Mutating a minibinder against a Burkholderia DUF4303 domain-containing protein

Target, DUF4303 domain-containing protein: MSVFPDFAREIADAARVTYRALLAAHPDEHFYAFALYTDSGAMTVVPAANTEEGLKRVREQMEIGDDEDAPEFTWATGEWAYEAAESDSFNPLCKRLADTVLGPNFPEAKFHVFFEDLQSDMIEALRLLDQEGLFGTGAEREKITLFVTISDDDGSVDLENKSAKVLNPPSVFDRFIKRYD

Starting binder: MKEVVRLRSRANHYVSEIGKLGEFMKDVATSEEEAELRDSYFRRYEEQIEKYEETKRLLREAIRRYRAQ

The predicted pose of the binder on its target:
């Protein structure tokens, strides 16, 4: 189901603008992940992306030695170089969500379904973009991980795993599922 | 480090949400029909500020614990 008619396509259209802008602005960087995230109140949909170069910069800033494994920085969208970057196209979508969920007529009993439908819309948006070839094909696609997450929920790992399984080739998902081992 | 990264990410979320709520409240500022929506936005805004401050406190404590190892 969907939170609004064609909302997954609206998200995909906004994300296409964002991700194309990021790819064009950083041609010398090696993107390894693209994600969408929401909050636990279902008021946002926000793009994020990261590169090997962006990851290196934050590791240096945090004084993480080259030999030290820190997968939390690799996969936490809040630590990514391009978290919410080039994201103006998402503002109307976030306003529509917030107006709905905070609206005086929004039934509290419907929140759970609304939240699940939003998660489904975000997953479908990334699937549509992958189908269009935005993230490359063949060997190039296998360097990129796609997932959906929640920025303020301790249970976000489950959604990340569920979305990554749907969105990625088995080889990519098999590495992703082990990211915190 | 897991806790540090989790708390940093959560703090970043609250900052972003506070900003969006502030922006969106401007659009609902003027009509009686939207007074309830404006009140809802303001209540959520205050909640996010409180969560942000608590998250920052927890983050400082988590960083201290990490450094003590």

All structures and outcomes here are computed predictions, and none has been tested experimentally.

1. Thr30Ser changes a binder loop residue with no steady target contact, and Leu37Tyr replaces a second-helix leucine resting against target Asp99 and Leu102. Is this candidate predicted to bind more strongly or more weakly than the starting binder? Result: Much more weakly. No reliable binding pose emerges. Tyrosine may be too bulky for the leucine's place, though neither mutation is tested alone.

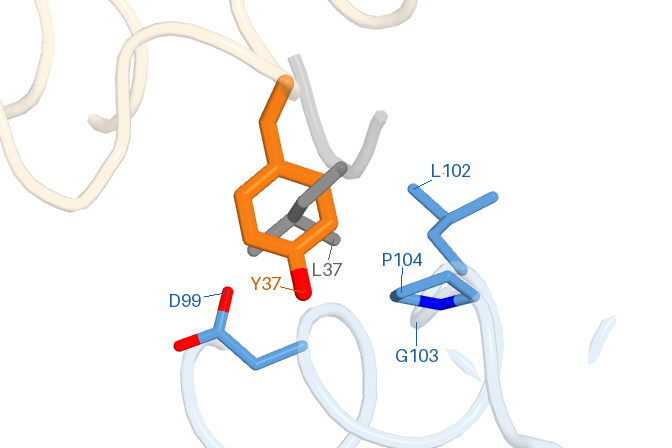
Leu37Tyr beside target Asp99 and Leu102, with the old side chain gray, the new one orange and target residues blue. Dashes in these pictures mark polar contacts in a single prediction; the text counts only contacts that most of the models share.

2. Met1Thr shortens a residue lying against target Phe73, and Glu23Ser changes a first-helix residue without a steady partner. Is the pair likely to hurt the interaction? Result: Yes, it likely hurts badly. The binder's placement becomes uncertain, perhaps because threonine covers the aromatic ring less well. The starting binder remains the parent sequence, the best so far, from which each candidate is made.

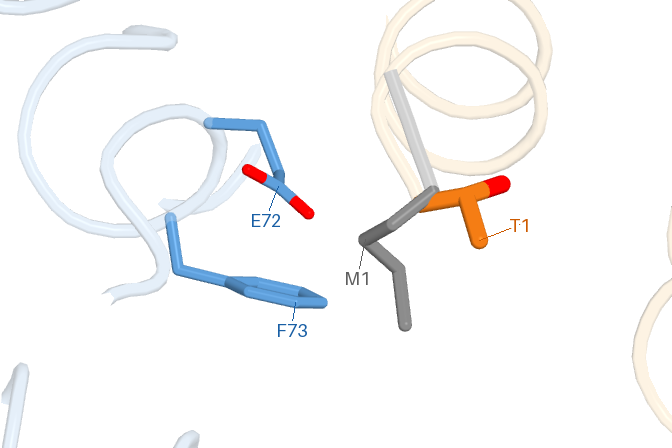
Met1Thr near target Glu72 and Phe73.

3. His13Gln and Glu17Arg alter the first helix. His13 touches target Asp39 and hydrogen-bonds to Ser151 and Asp152, while Glu17 touches target Met43 and sits near the like-charged Asp39. Does the pair improve predicted binding, or is it a liability? Result: It improves it greatly, and both mutations are carried forward. Gln13 fits against target Tyr37, Gly78 and Ser151 and hydrogen-bonds to Thr77. Arg17 meets target Asp39, hydrogen-bonds to Ser151 and forms a salt bridge with Asp152. Binder Ser9 gains a hydrogen bond to the target's Gly78 backbone. Replacing charge repulsion with attraction probably helps, though glutamine may share the credit.

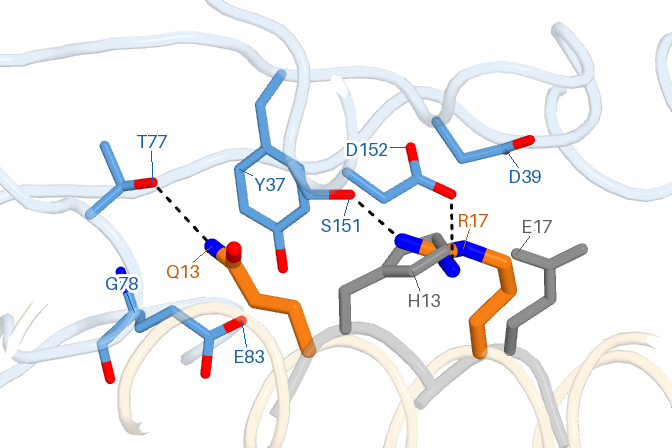
His13Gln and Glu17Arg among target Tyr37, Asp39, Thr77, Ser151 and Asp152.

4. Gln13His removes the glutamine bonded to target Thr77, and Ser40Leu replaces a second-helix serine that hydrogen-bonds to the backbone of target Leu102. Is predicted binding lost? Result: Yes, it declines sharply. No dependable pose is found. Because the starting binder docks with His13, suspicion falls partly on leucine, which is larger than serine and lacks its hydroxyl.

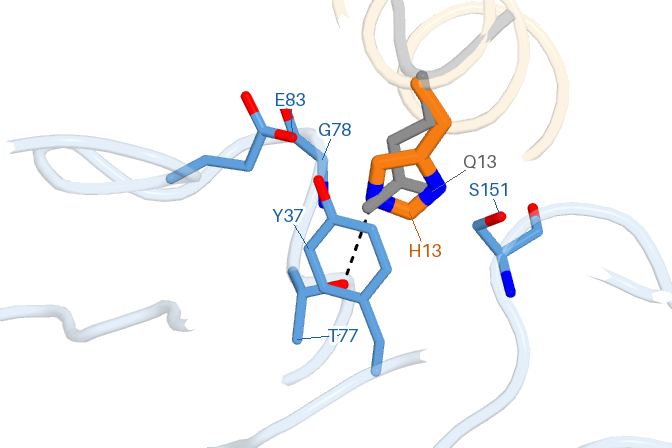
Gln13His near target Tyr37, Thr77 and Ser151.

5. Gln13Phe and Asp27Phe put aromatic rings where the first helix meets target Thr77 and Lys95, respectively. Is predicted binding better, worse or the same? Result: Far worse. The binder cannot be placed with confidence. Phenylalanine cannot make glutamine's side-chain hydrogen bond or offer a negative charge to lysine, and either loss could matter.

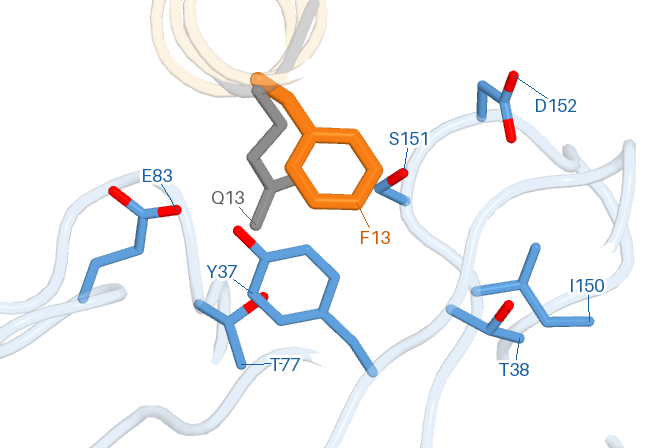
Gln13Phe laid onto the parent sequence's pose, near target Tyr37, Thr77 and Ser151.

6. Val5Asn replaces a valine nestled against target Glu72, Phe73 and Glu79, and Lys20Gln replaces a lysine touching target Thr44 and Cys94. Are these first-helix mutations a predicted upgrade? Result: No, a large downgrade. The complex has no convincing arrangement. Polar asparagine plausibly suits the target's Phe73 ring poorly, although losing the lysine may also contribute.

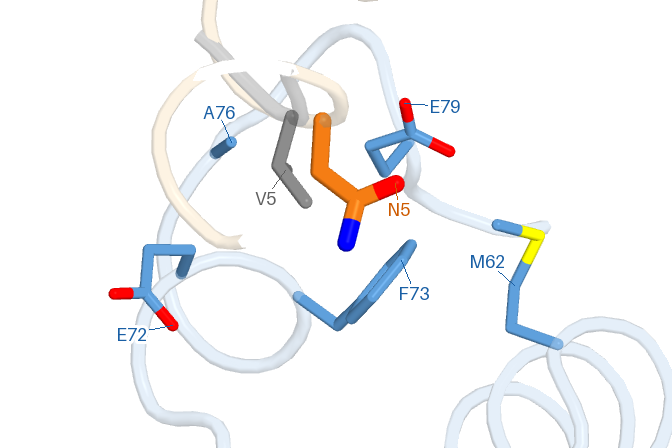
Val5Asn laid onto the parent sequence's pose, near target Glu72, Phe73 and Glu79.

7. Val5Ile enlarges that same valine, and Asn12Ser shortens a residue hydrogen-bonded to the target's Gly78 backbone. Is this candidate expected to be a stronger binder or a weaker one? Result: A much weaker one. Ile5 keeps target Phe73 and Glu79 but loses Glu72, and Ser12 has no steady partner. Binder Ser9 loses its hydrogen bond to target Gly78, while Gln13 switches its bond from target Thr77 to Glu83. Either mutation may disturb how the first helix sits.

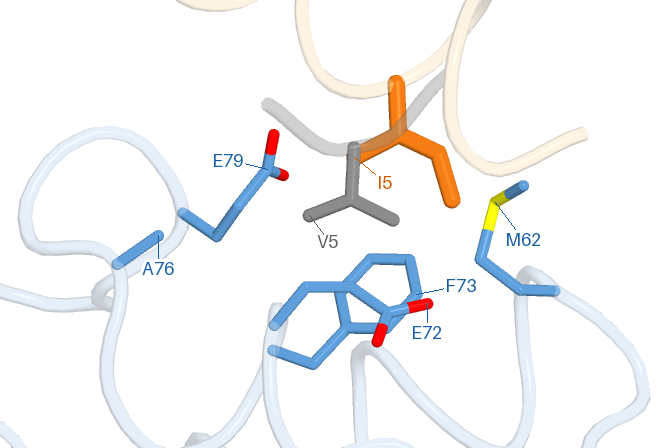
Val5Ile near target Glu72, Phe73 and Glu79.

8. Lys20Tyr replaces the lysine by target Thr44 and Cys94, and Phe24Gln removes a ring lying on target Cys94, Lys95 and Ala98. Is this likely to hurt the interaction? Result: Yes, it likely hurts severely. No trustworthy pose results. Glutamine probably replaces the ring's nonpolar surface poorly, and tyrosine may fit badly at position 20.

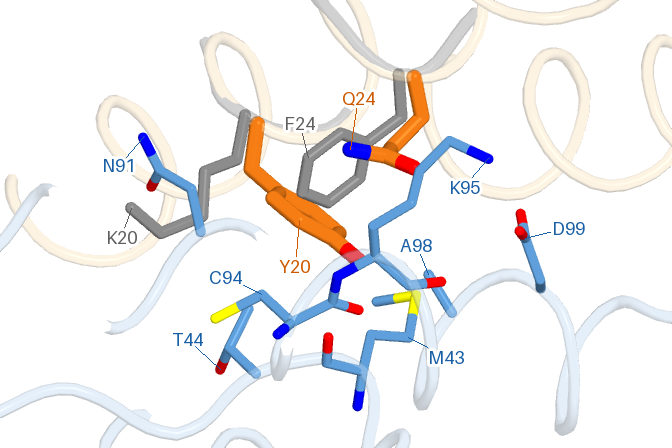
Lys20Tyr and Phe24Gln laid onto the parent sequence's pose, near target Thr44, Cys94, Lys95 and Ala98.

9. Asp27Tyr changes the residue touching target Lys95, and Arg44Phe replaces a second-helix arginine lying against target Met43 and Leu102. Is the pair a predicted improvement or a liability? Result: A liability. Phe44 keeps the arginine's partners, but Tyr27 has no steady contact. Binder Leu21 and Glu36 part from target Met43 and Pro104, while binder Ser16 and Lys20 gain hydrogen bonds to target Glu83 and Asn91. The lost packing may outweigh these new bonds.

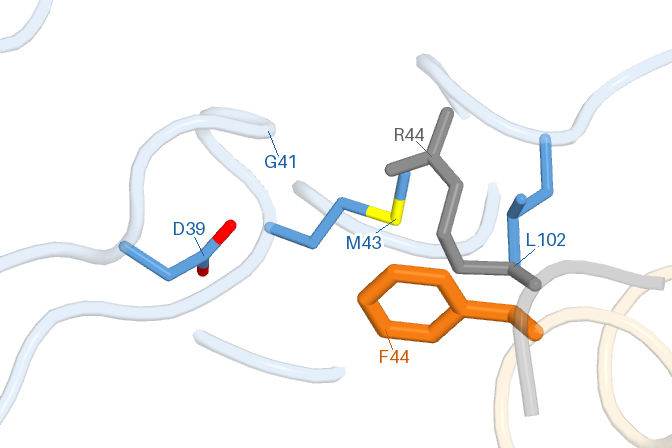
Arg44Phe near target Met43 and Leu102.

10. Tyr14Ser removes a ring that only grazes target Asp152, and Arg17Glu reverses the charge that bridges to that aspartate. Is predicted binding lost? Result: Yes, it declines. Ser14 makes no steady contact. Glu17 still hydrogen-bonds to target Ser151 but puts a negative charge near Asp152. Repulsion is a likely cause, consistent with candidate 3, though the tyrosine's share is unknown.

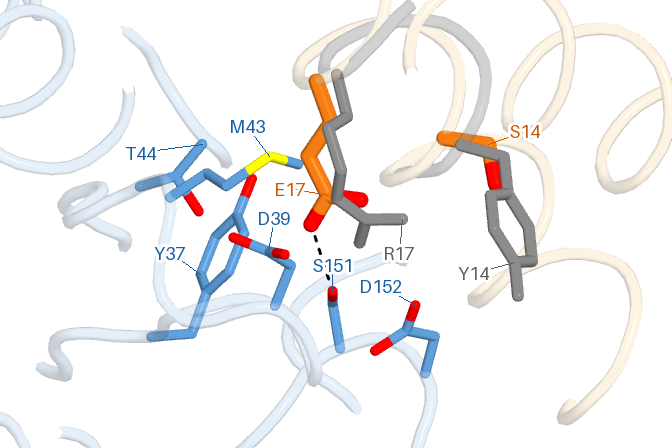
Arg17Glu and Tyr14Ser near target Asp39, Ser151 and Asp152.

11. Phe24Tyr adds a hydroxyl to the ring on target Cys94, Lys95 and Ala98, and Leu37Ile reshapes the side chain on target Asp99 and Leu102. Is predicted binding better, worse or the same? Result: Far worse. Although both mutations are conservative, the binder finds no clear placement. At least one of these sites may demand a precise shape.

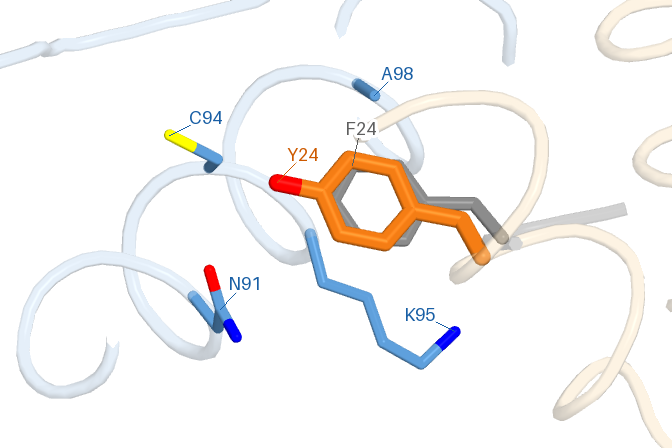
Phe24Tyr near target Cys94, Lys95 and Ala98.

12. Arg6His replaces a first-helix arginine that forms a salt bridge with target Asp154, and Arg44Leu shortens the residue on target Met43 and Leu102. Is this a predicted upgrade over the parent sequence? Result: No, a steep downgrade. The pose is too uncertain to show new contacts. Giving up long, positive side chains may be costly beside this acidic surface.

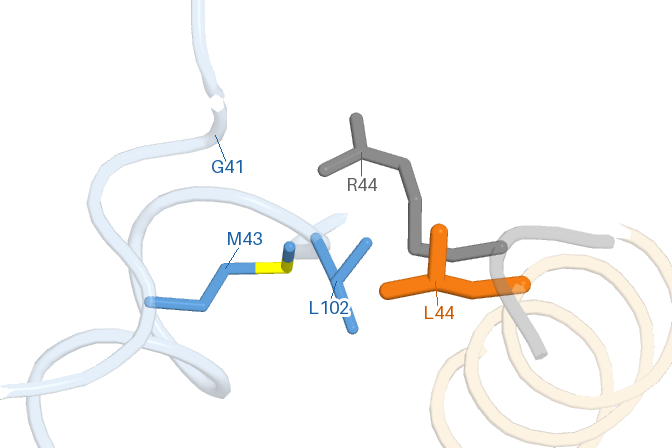
Arg44Leu near target Gly41, Met43 and Leu102.

13. Arg8Asn removes a first-helix salt bridge to target Glu79, and Gln48Met changes a second-helix residue that just brushes target Met43 and Asp152. Is the expected binding stronger or weaker? Result: Weaker. Asn8 touches and hydrogen-bonds to target Glu79, and Met48 scarcely reaches target Met43. Binder Ser9 and Lys20 gain hydrogen bonds, but Lys20 and Leu21 lose their packing against target Cys94 and Met43. A neutral hydrogen bond may be a poor substitute for the charge pair.

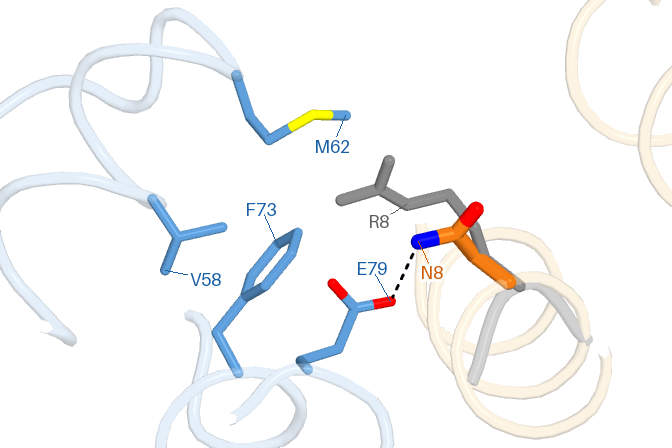
Arg8Asn near target Met62 and Glu79.

14. Lys2Arg changes a first-helix lysine touching target Glu72, and Asn12Arg replaces the asparagine bonded to the target's Gly78 backbone. Is this likely to hurt the interaction? Result: No, it is predicted to help, and both mutations join the parent sequence. Arg2 forms a salt bridge with target Glu72 and also reaches Tyr180. Arg12 trades the backbone bond for a salt bridge with target Glu79. Arginine's reach and charge probably suit these glutamates, though the two contributions cannot be separated.

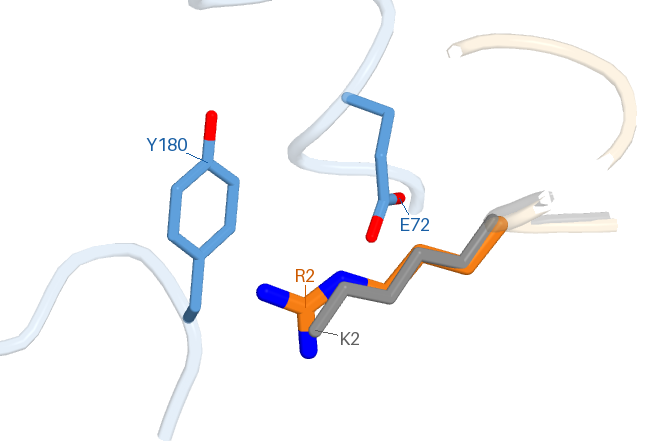
Lys2Arg near target Glu72 and Tyr180.

15. Val5Ile enlarges the valine on target Glu72, Phe73 and Glu79, and Ser40Tyr replaces the serine bonded to the target's Leu102 backbone. Does this improve predicted binding, or is it a liability? Result: It is a major liability. Ile5 keeps the valine's partners, while Tyr40 leaves target Leu102 and leans on Pro104. The lost backbone bond is a plausible cause, but isoleucine also appears in candidate 7 and cannot be cleared.

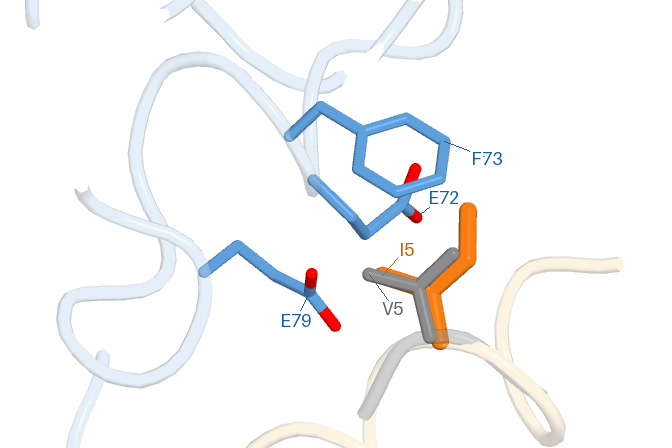
Val5Ile beside target Glu72, Phe73 and Glu79.

16. Gln13His changes the glutamine bonded to target Thr77, and Phe24Leu trims the side chain on target Cys94, Lys95 and Ala98. Is predicted binding lost? Result: Yes, it declines. His13 keeps the bond to target Thr77, adds one to the Gly78 backbone and touches Glu83. However, Leu24 no longer reaches target Ala98, and binder Arg12 and Tyr14 lose their salt bridge to target Glu79 and contact with Asp152, respectively. These losses may outweigh histidine's gains.

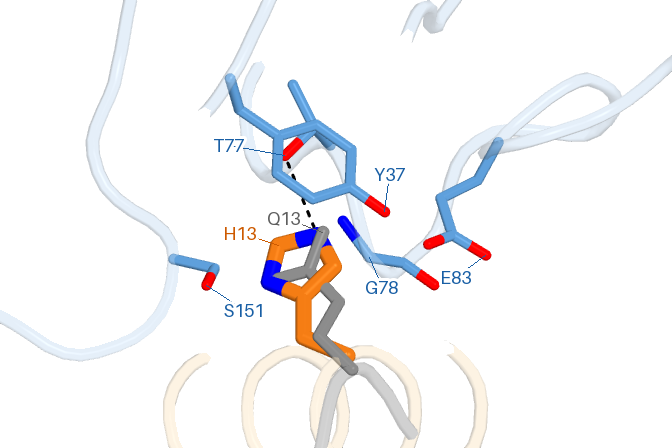
Gln13His among target Tyr37, Thr77, Gly78, Glu83 and Ser151.

The best design overall is candidate 14, which carries Lys2Arg, Asn12Arg, His13Gln and Glu17Arg. It has a confidently modelled interface and is predicted to bind far better than the starting binder.

Final binder: MREVVRLRSRARQYVSRIGKLGEFMKDVATSEEEAELRDSYFRRYEEQIEKYEETKRLLREAIRRYRAQ

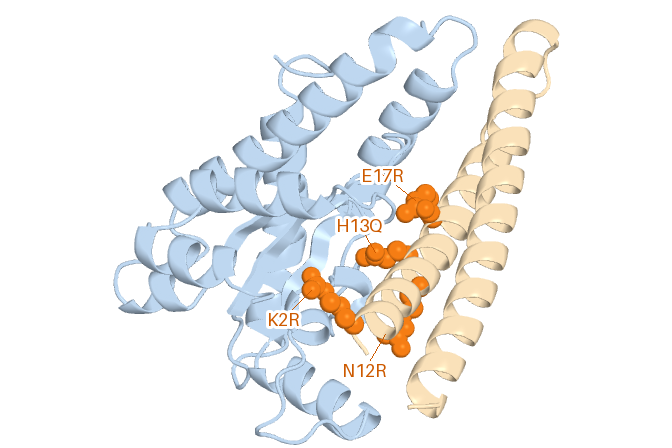
The final complex, with the target pale blue, the binder pale orange and side chains that differ from the start as orange spheres.

For this target, the predictions favor a first helix that presents long, positive side chains to acidic residues: Arg2 to target Glu72, Arg8 and Arg12 to target Glu79, and Arg17 to target Asp152. Among these, they favor a compact, nonpolar valine at binder position 5 and a hydrogen-bonding glutamine at 13. Along the target helix from Cys94 to Leu102, they favor keeping the binder's Lys20, Asp27 and Arg44, the nonpolar shapes of Phe24 and Leu37, and the small, polar Ser40. Binder Arg10 and Tyr41 also bond to the target, at Asp154 and Asp99, but are never varied.

The predictions disfavor a negative charge at binder position 17, removal of interface arginines, bulky residues at 40 and even modest reshaping at 5, 24 or 37. Because every candidate pairs two mutations, each single-position preference remains an inference.